# Antibody Fv variants against a Leptospira lipoprotein

The target was a TIGR04452 family lipoprotein from Leptospira.

Target sequence: MKHKIKIILFTIFINYCSITGYEGEKGSEVKKSLSELLISLALADNNTESNLIIVNIFLNRIEDKTYYREDPVADCKKRISYLFLRILDSNFTFQINCNLKAKGYFN

Starting Fv, with heavy (HC) and light (LC) chains each numbered sequentially: VH: QVQLVQSGAEVKKPGASVKVSCKAFGYNFYYGLMHWVRQAPGQGLEWVGWIIPNVALTRYAQKFQGRVTMTRDTSISTAYMELSRLRSDDTAVYYCARNEAGYQSIVLAYWGQGTMVTVSS VL: DIQMTQSPSSVSASVGDRVTIACQASQSISSYLNWYQQRPGKAPQLLIYKASTLQSGVPSRFSGSGSGTDFTLTINSLQPEDFATYYCQQNYSYPLTFGGGTKLEIK

Computed backbone of the complex, before any changes:
Amino acid sequence: MKHKIKIILFTIFINYCSITGYEGEKGSEVKKSLSELLISLALADNNTESNLIIVNIFLNRIEDKTYYREDPVADCKKRISYLFLRILDSNFTFQINCNLKAKGYFN
Amino acid sequence: QVQLVQSGAEVKKPGASVKVSCKAFGYNFYYGLMHWVRQAPGQGLEWVGWIIPNVALTRYAQKFQGRVTMTRDTSISTAYMELSRLRSDDTAVYYCARNEAGYQSIVLAYWGQGTMVTVSS
Amino acid sequence: DIQMTQSPSSVSASVGDRVTIACQASQSISSYLNWYQQRPGKAPQLLIYKASTLQSGVPSRFSGSGSGTDFTLTINSLQPEDFATYYCQQNYSYPLTFGGGTKLEIK
Repeated sequence: MKHKIKIILFTIFINYCSITGYEGEKGSEVKKSLSELLISLALADNNTESNLIIVNIFLNRIEDKTYYREDPVADCKKRISYLFLRILDSNFTFQINCNLKAKGYFN
Repeated sequence: QVQLVQSGAEVKKPGASVKVSCKAFGYNFYYGLMHWVRQAPGQGLEWVGWIIPNVALTRYAQKFQGRVTMTRDTSISTAYMELSRLRSDDTAVYYCARNEAGYQSIVLAYWGQGTMVTVSS
Repeated sequence: DIQMTQSPSSVSASVGDRVTIACQASQSISSYLNWYQQRPGKAPQLLIYKASTLQSGVPSRFSGSGSGTDFTLTINSLQPEDFATYYCQQNYSYPLTFGGGTKLEIK
């Protein structure tokens, strides 16, 4: 009984780690890739100074050593790419609406 | 020092395609925009479009949509503009130009020497 | 599309003269207007951006003014190298559009 419970708990723990995985992008790499896209888009717009302030505020919320879930990062890059459709759209200021999700403390 | 060097003059027949290259020196090609502007003989300047080299995102003036393709090869700091289904009124000097370095608004601060494309039957 | 109308289409002047060149937008473009100089057989060169800011290395005899729809390029004390064609260009909205040009000729 005790031995089987111990094996089951160990198996669940291994499977939990494997299922939830150590999948993620380090915050420093996420910040680098998002900054490359956002800065380039800001340079395509005539409201560059205000947009760069917004970009900086957004990027500084990304913690360098935290790991972020890959799907929300990919979705964020896609949403940011659509900002190009609003470039030079009268009085448009960048709105960066990304729900980046850090990996849990238990990862 | 920023420099843009373009490929040589081309003579094409109507219906053909042309691909003009623009090699960048003296700045980080990866950041910024590369614009393409043309000038028909004795005429003014016409914006064709731009490419963002780091992500290959493009924007074209509507009149060129469907005929122009802008690409780049970041490994050799080179931008390309290809124009298909050429007509005689596509005869022009084609310039690459880029925005000011750093974090400035969109201006065409640096220009290539131009590439003459002649379309004649 | 925003149409840019330059006037005059050509002007004859002497070295030392003051010349003004006008540019009118078909709608308000705020101060998102640039000026370029093109010497015969050469690529255009940026003179002024954001209506009134001189590009680095441009002589102080060049100045720009205006906002909204009406803009002016002024050249004080013309020099021999100033005989060229001048273009205005708006960066308020895509497509970027240029004026028809003003050819400045030696009298």

All structures and outcomes here were computed, and none was measured.

## Step 1: LC Asn91

Tyrosine in place of LC Asn91 was predicted to come out behind the parent sequence, here the starting Fv, and was dropped. This CDR-L3 asparagine had hydrogen-bonded through its backbone to target Asn46. Tyrosine has the same backbone, so its bulk may have been the trouble, but the variant could not be placed reliably enough to tell.

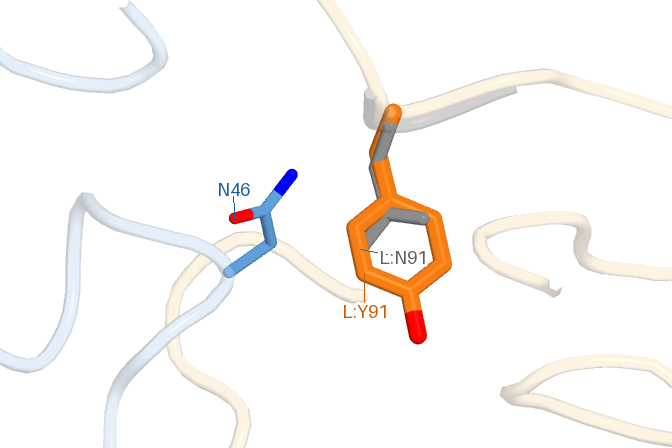
Tyrosine (orange) in place of LC Asn91 (gray) beside target Asn46 (blue), with the variant laid onto the parent's pose. Here and below, any dashes link polar atoms that lie close in one sampled model; the text goes by what most predictions agree on, which may be fewer bonds.

## Step 2: HC Tyr30 and Tyr31

With arginine in place of HC Tyr30 and histidine in place of HC Tyr31, the Fv was predicted to grip the target worse, and the parent sequence stood. Both CDR-H1 tyrosines had rested against target Glu36. Arginine might seem a natural partner for a glutamate, but no dependable binding geometry emerged, and neither mutation could be blamed separately.

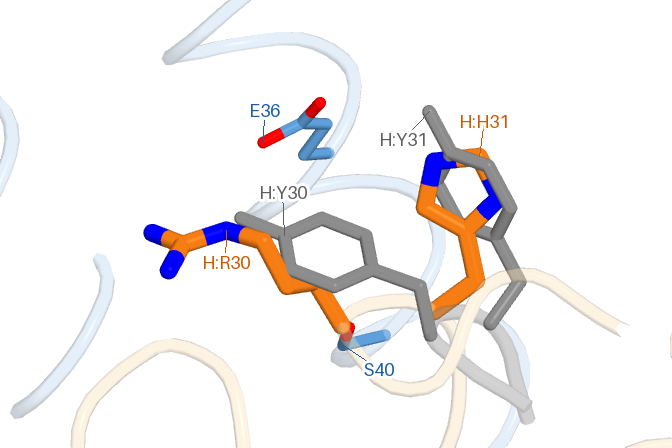
Arginine and histidine in place of HC Tyr30 and Tyr31, with target Glu36 and Ser40.

## Step 3: LC Tyr92

The computed affinity of the variant with serine in place of LC Tyr92 came out ahead, making it the new parent sequence. The CDR-L3 tyrosine had hydrogen-bonded to target Ser90 and, through its backbone, to target Asn46. Serine only grazed target Asn46 and Leu88, so the contacts did not explain the gain. Possibly a smaller side chain let the loop settle more comfortably.

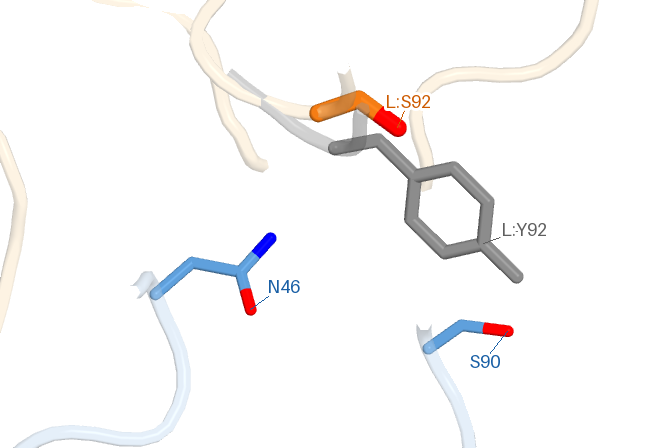
Serine in place of LC Tyr92, with target Asn46 and Ser90.

## Step 4: HC Glu100

The Fv was given phenylalanine in place of HC Glu100. Its predicted grip loosened, and the glutamate stayed. That CDR-H3 residue had only brushed target Leu43. Although an aromatic ring could in principle pack against a leucine, the variant's placement was too uncertain to show any such contact.

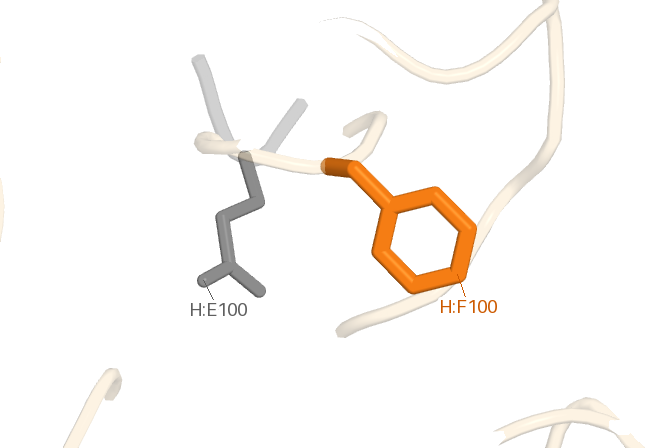
Phenylalanine in place of HC Glu100, with no target residue close enough to be drawn.

## Step 5: HC Tyr31

Valine in place of HC Tyr31 was expected, if tested, to outperform the parent sequence, and it was carried forward. In the parent's model, the tyrosine now lay against target Ile39 and Leu43, whereas valine met target Glu36 and Ile39. A compact, branched hydrophobe probably fitted this helical surface better than a long aromatic side chain.

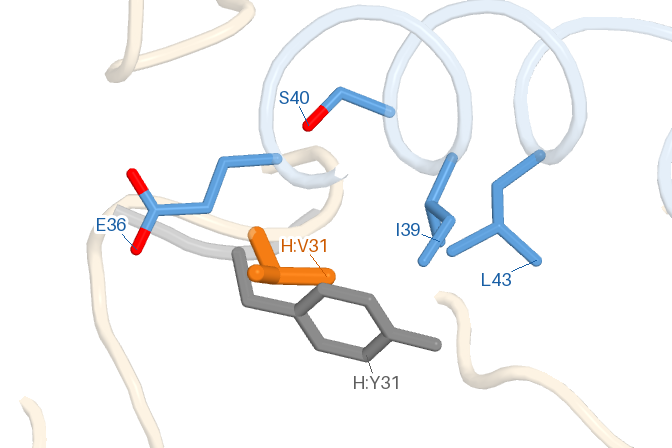
Valine in place of HC Tyr31, with target Glu36, Ile39, Ser40 and Leu43.

## Step 6: HC Arg59

With methionine in place of HC Arg59, the modelled grip was far worse, and the mutation was rejected. The CDR-H2 arginine had hydrogen-bonded to the backbone of target Ile87 and leaned on target Leu88. Methionine offers a flexible, greasy chain but no hydrogen-bond donor or charge. The loss of a polar anchor was a likely cause, though the variant gave no trustworthy pose to confirm it.

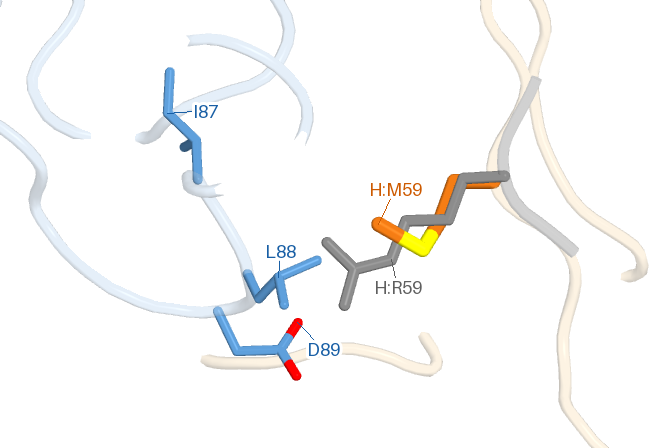
Methionine in place of HC Arg59, laid onto the parent's pose, with target Ile87, Leu88 and Asp89.

## Step 7: HC Tyr30 and Ile106

For the variant with arginine in place of HC Tyr30 and methionine in place of HC Ile106, predicted affinity came out far behind the parent sequence, and neither mutation was kept. The tyrosine had packed against target Glu36 while its backbone bonded to target Ser40. The CDR-H3 isoleucine had covered target Ala44, Asp45 and Asn46. The new contacts could not be modelled with confidence. Arginine at HC position 30 had also featured in step 2, but its own effect was not isolated in either pairing.

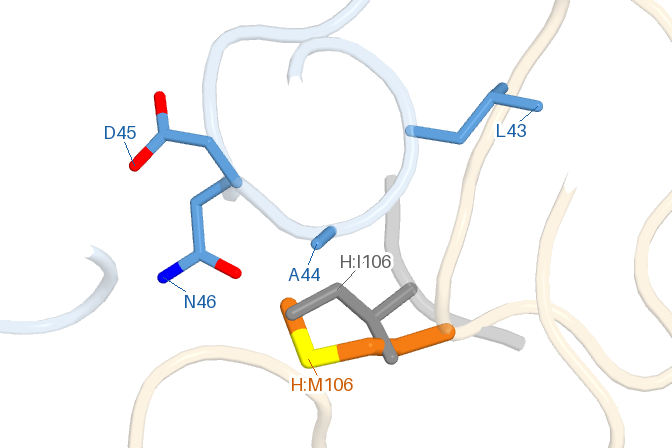
Methionine in place of HC Ile106, with target Leu43, Ala44, Asp45 and Asn46.

## Step 8: HC Asn28 and LC Ser92

The Fv received arginine in place of HC Asn28 and glutamate in place of LC Ser92. Its computed grip loosened sharply, so the parent sequence was retained. The CDR-H1 asparagine had hydrogen-bonded to target Glu36, while arginine found no lasting partner. The glutamate, like the serine, only skimmed target Asn46, adding faint contact with target Leu88 and Ser90.

Elsewhere, LC Tyr94 took over from HC Arg59 against target Leu88, and HC Gln104 left target Glu49. The missing hydrogen bond may have mattered, as may the new charge in CDR-L3.

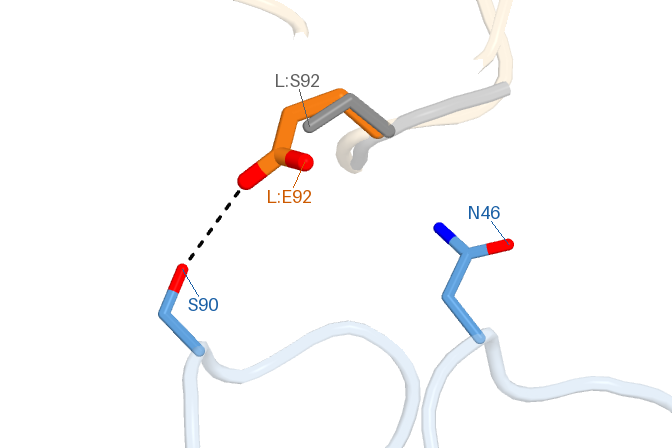
Glutamate in place of LC Ser92, with target Asn46 and Ser90 and the parent laid onto the variant's pose.

## Step 9: HC Leu57

Isoleucine in place of HC Leu57 was predicted to come out ahead, and it joined the parent sequence. The CDR-H2 leucine had touched target Phe84, and isoleucine kept that contact while also reaching target Ser81. LC Tyr94 gained packing against target Ile87 and Leu88 as HC Arg59 gave up the latter. Branching closer to the backbone seemed to match this helix better, with little change in hydrophobicity.

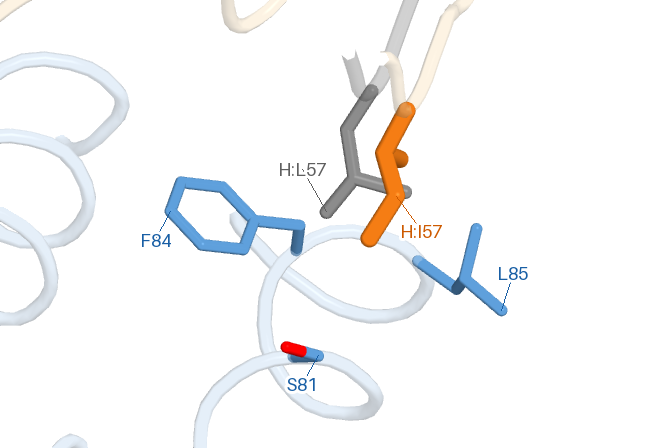
Isoleucine in place of HC Leu57, with target Ser81, Phe84 and Leu85.

## Step 10: HC Ile52 and LC Ser93

With valine in place of HC Ile52 and tyrosine in place of LC Ser93, the Fv was predicted to grip better, and both were carried forward. Valine sat against target Phe84 as isoleucine had, and tyrosine, like serine, hardly reached target Leu88. HC Arg59, however, gained a hydrogen bond to the backbone of target Phe84. Trimming the CDR-H2 side chain may have allowed this, but the credit could not be divided between the mutations.

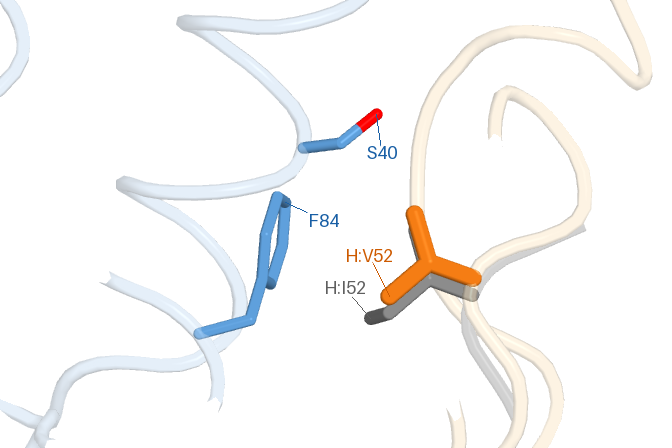
Valine in place of HC Ile52, with target Ser40 and Phe84.

## Step 11: HC Val52

The modelled affinity of the variant with histidine in place of HC Val52 fell far behind the parent sequence, so valine stayed. Histidine kept the contact with target Phe84 and added target Ser40. New hydrogen bonds linked HC Ser105 and the HC Ile106 backbone to target Asn46, and LC Tyr32 to target Asn47. Yet HC Asn28, Tyr30 and Val31 all lost target Glu36. The larger, polar ring appeared to shift CDR-H1 away from that residue, at a cost the new bonds did not repay.

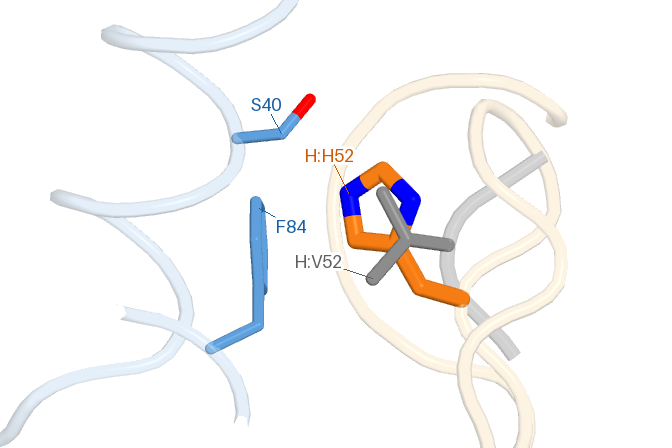
Histidine in place of HC Val52, with target Ser40 and Phe84.

## Step 12: LC Tyr94

The Fv was altered to carry alanine in place of LC Tyr94. Its predicted grip weakened, and the mutation was discarded. The CDR-L3 tyrosine had hydrogen-bonded to the backbone of target Ala44 and packed against target Ile87 and Leu88. Alanine made only a backbone-to-backbone bond with target Leu88.

HC Trp50 picked up target Ile87, LC Asn91 bonded to target Asn46, and LC Tyr93 met target Ser90, but HC Leu33 lost target Leu43 and HC Arg59 lost its bond to target Phe84. The rearrangement apparently could not replace a side chain that bridged separate segments of the target.

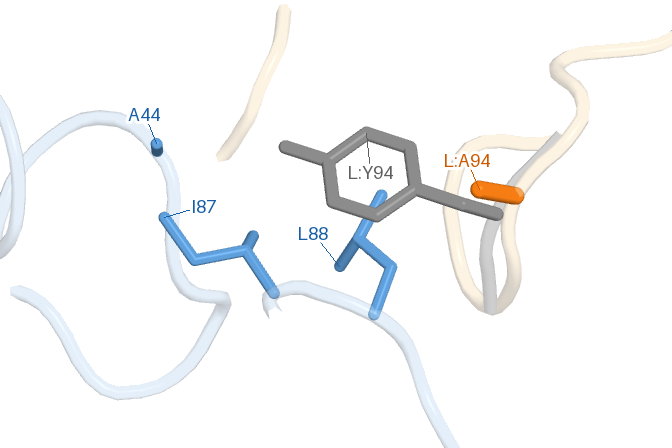
Alanine in place of LC Tyr94, with target Ala44, Ile87 and Leu88.

## Step 13: HC Asn54

Glutamine in place of HC Asn54 was expected to trail the parent sequence if tested, and it was not adopted. The CDR-H2 asparagine had rested on target Leu37. Glutamine kept that packing and added hydrogen bonds to the backbones of target Ser33 and Leu37, so the contacts did not account for the decline. Ordering and desolvating a longer side chain may have cost more than the bonds returned.

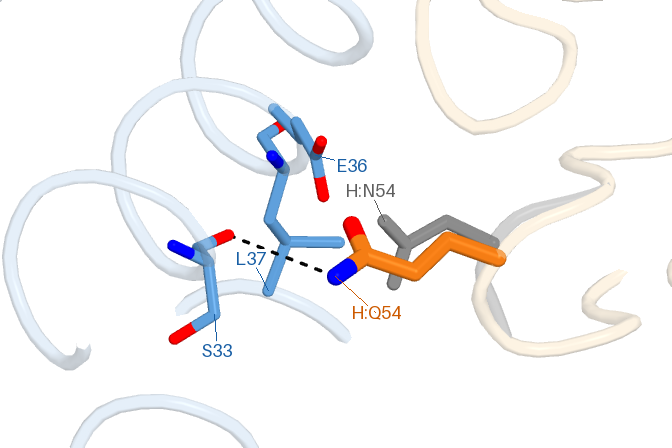
Glutamine in place of HC Asn54, with target Ser33, Glu36 and Leu37.

## Step 14: LC Tyr93

With phenylalanine in place of LC Tyr93, the computed grip was about the same, and the parent sequence kept its tyrosine. Either ring made only glancing contact with target Leu88, suggesting that the hydroxyl contributed little at this edge of the interface.

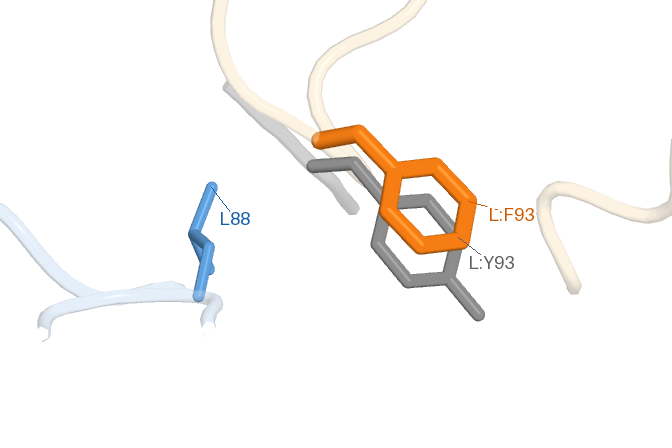
Phenylalanine in place of LC Tyr93, with target Leu88.

## Step 15: HC Gly32

The predicted affinity of the variant with arginine in place of HC Gly32 came out far behind, and glycine remained. Its CDR-H1 backbone had hydrogen-bonded to target Ser40, whereas arginine lay against target Leu43. HC Tyr30 also lost its bond to target Ser40, HC Leu33 its packing on target Leu43, and HC Arg59 its bond to target Phe84. New bonds from HC Ile106 and LC Asn91 to target Asn46 did not compensate. Having no side chain probably let glycine bring the loop right up to the helix.

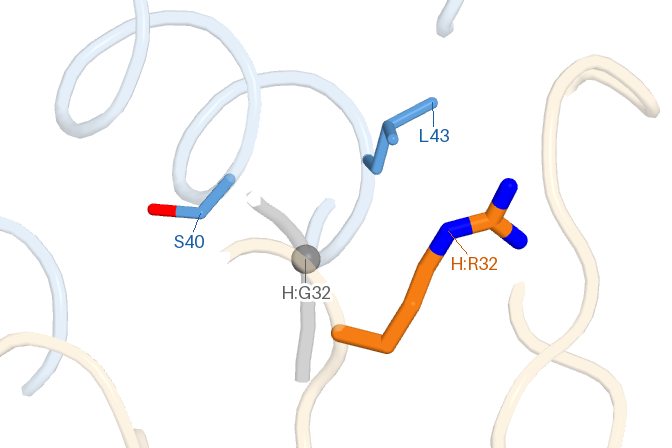
Arginine in place of HC Gly32, with target Ser40 and Leu43.

## Step 16: HC Gln104

The Fv was given lysine in place of HC Gln104. Its modelled grip stayed much as it was, and the parent sequence was unchanged. The CDR-H3 glutamine had scarcely met target Thr48, while lysine lay against target Glu49. Despite the opposite charges, no salt bridge appeared, and water may have screened much of the attraction.

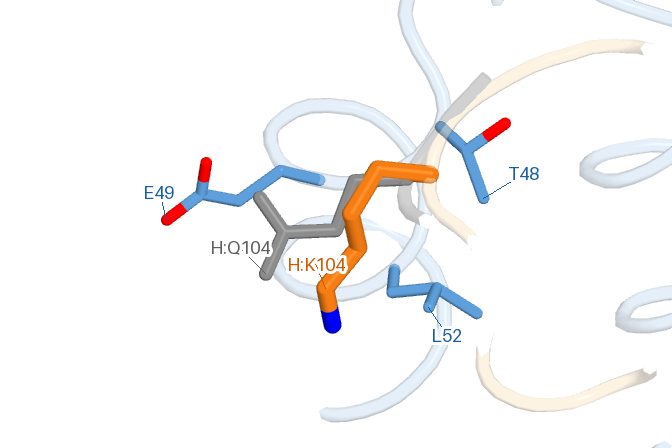
Lysine in place of HC Gln104, with target Thr48, Glu49 and Leu52.

## The best design and what the target wanted

The best design was the parent sequence from step 10: VH: QVQLVQSGAEVKKPGASVKVSCKAFGYNFYVGLMHWVRQAPGQGLEWVGWIVPNVAITRYAQKFQGRVTMTRDTSISTAYMELSRLRSDDTAVYYCARNEAGYQSIVLAYWGQGTMVTVSS VL: DIQMTQSPSSVSASVGDRVTIACQASQSISSYLNWYQQRPGKAPQLLIYKASTLQSGVPSRFSGSGSGTDFTLTINSLQPEDFATYYCQQNSYYPLTFGGGTKLEIK

It carried HC Val31, Val52 and Ile57 with LC Ser92 and Tyr93. It was predicted to bind far better than the starting Fv, through a confidently modelled interface.

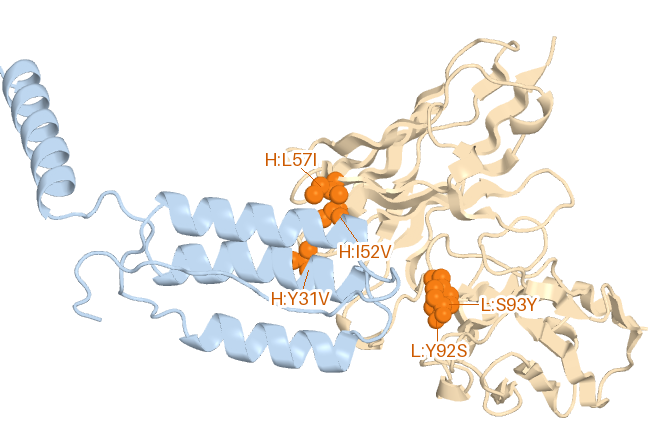
The final complex, with the target in pale blue, the Fv in pale orange and the side chains that differ from the start as orange spheres.

Along the target helix from Glu36 to Ala44, the predictions favored a close-fitting CDR-H1. HC Asn28 bonded to target Glu36, the backbones of HC Tyr30 and Gly32 bonded to target Ser40, and HC Val31 and Leu33 supplied aliphatic packing. Around target Phe84, they favored compact, branched hydrophobes at HC positions 52 and 57, beside HC Trp50.

Toward the target's loops, the predictions favored arginine at HC position 59, which bonded to the backbones of target Phe84 and Ile87 and formed a salt bridge with target Asp89. They also favored tyrosine at LC position 94, spanning target Ala44, Ile87 and Leu88. Target Asn46 was held by HC Ile106, LC Tyr32 and the backbones of LC Asn91 and the small LC Ser92. LC position 93 and HC position 104 tolerated the alternatives tried.

The predictions argued against removing HC Arg59 or LC Tyr94, lengthening HC Asn54, or adding bulk at HC positions 32, 52 and 100 or LC position 91. Variants with arginine near target Glu36 also fared poorly, though always alongside another mutation. Overall, they favored a snug fit that preserved the existing polar anchors over larger side chains or added charge.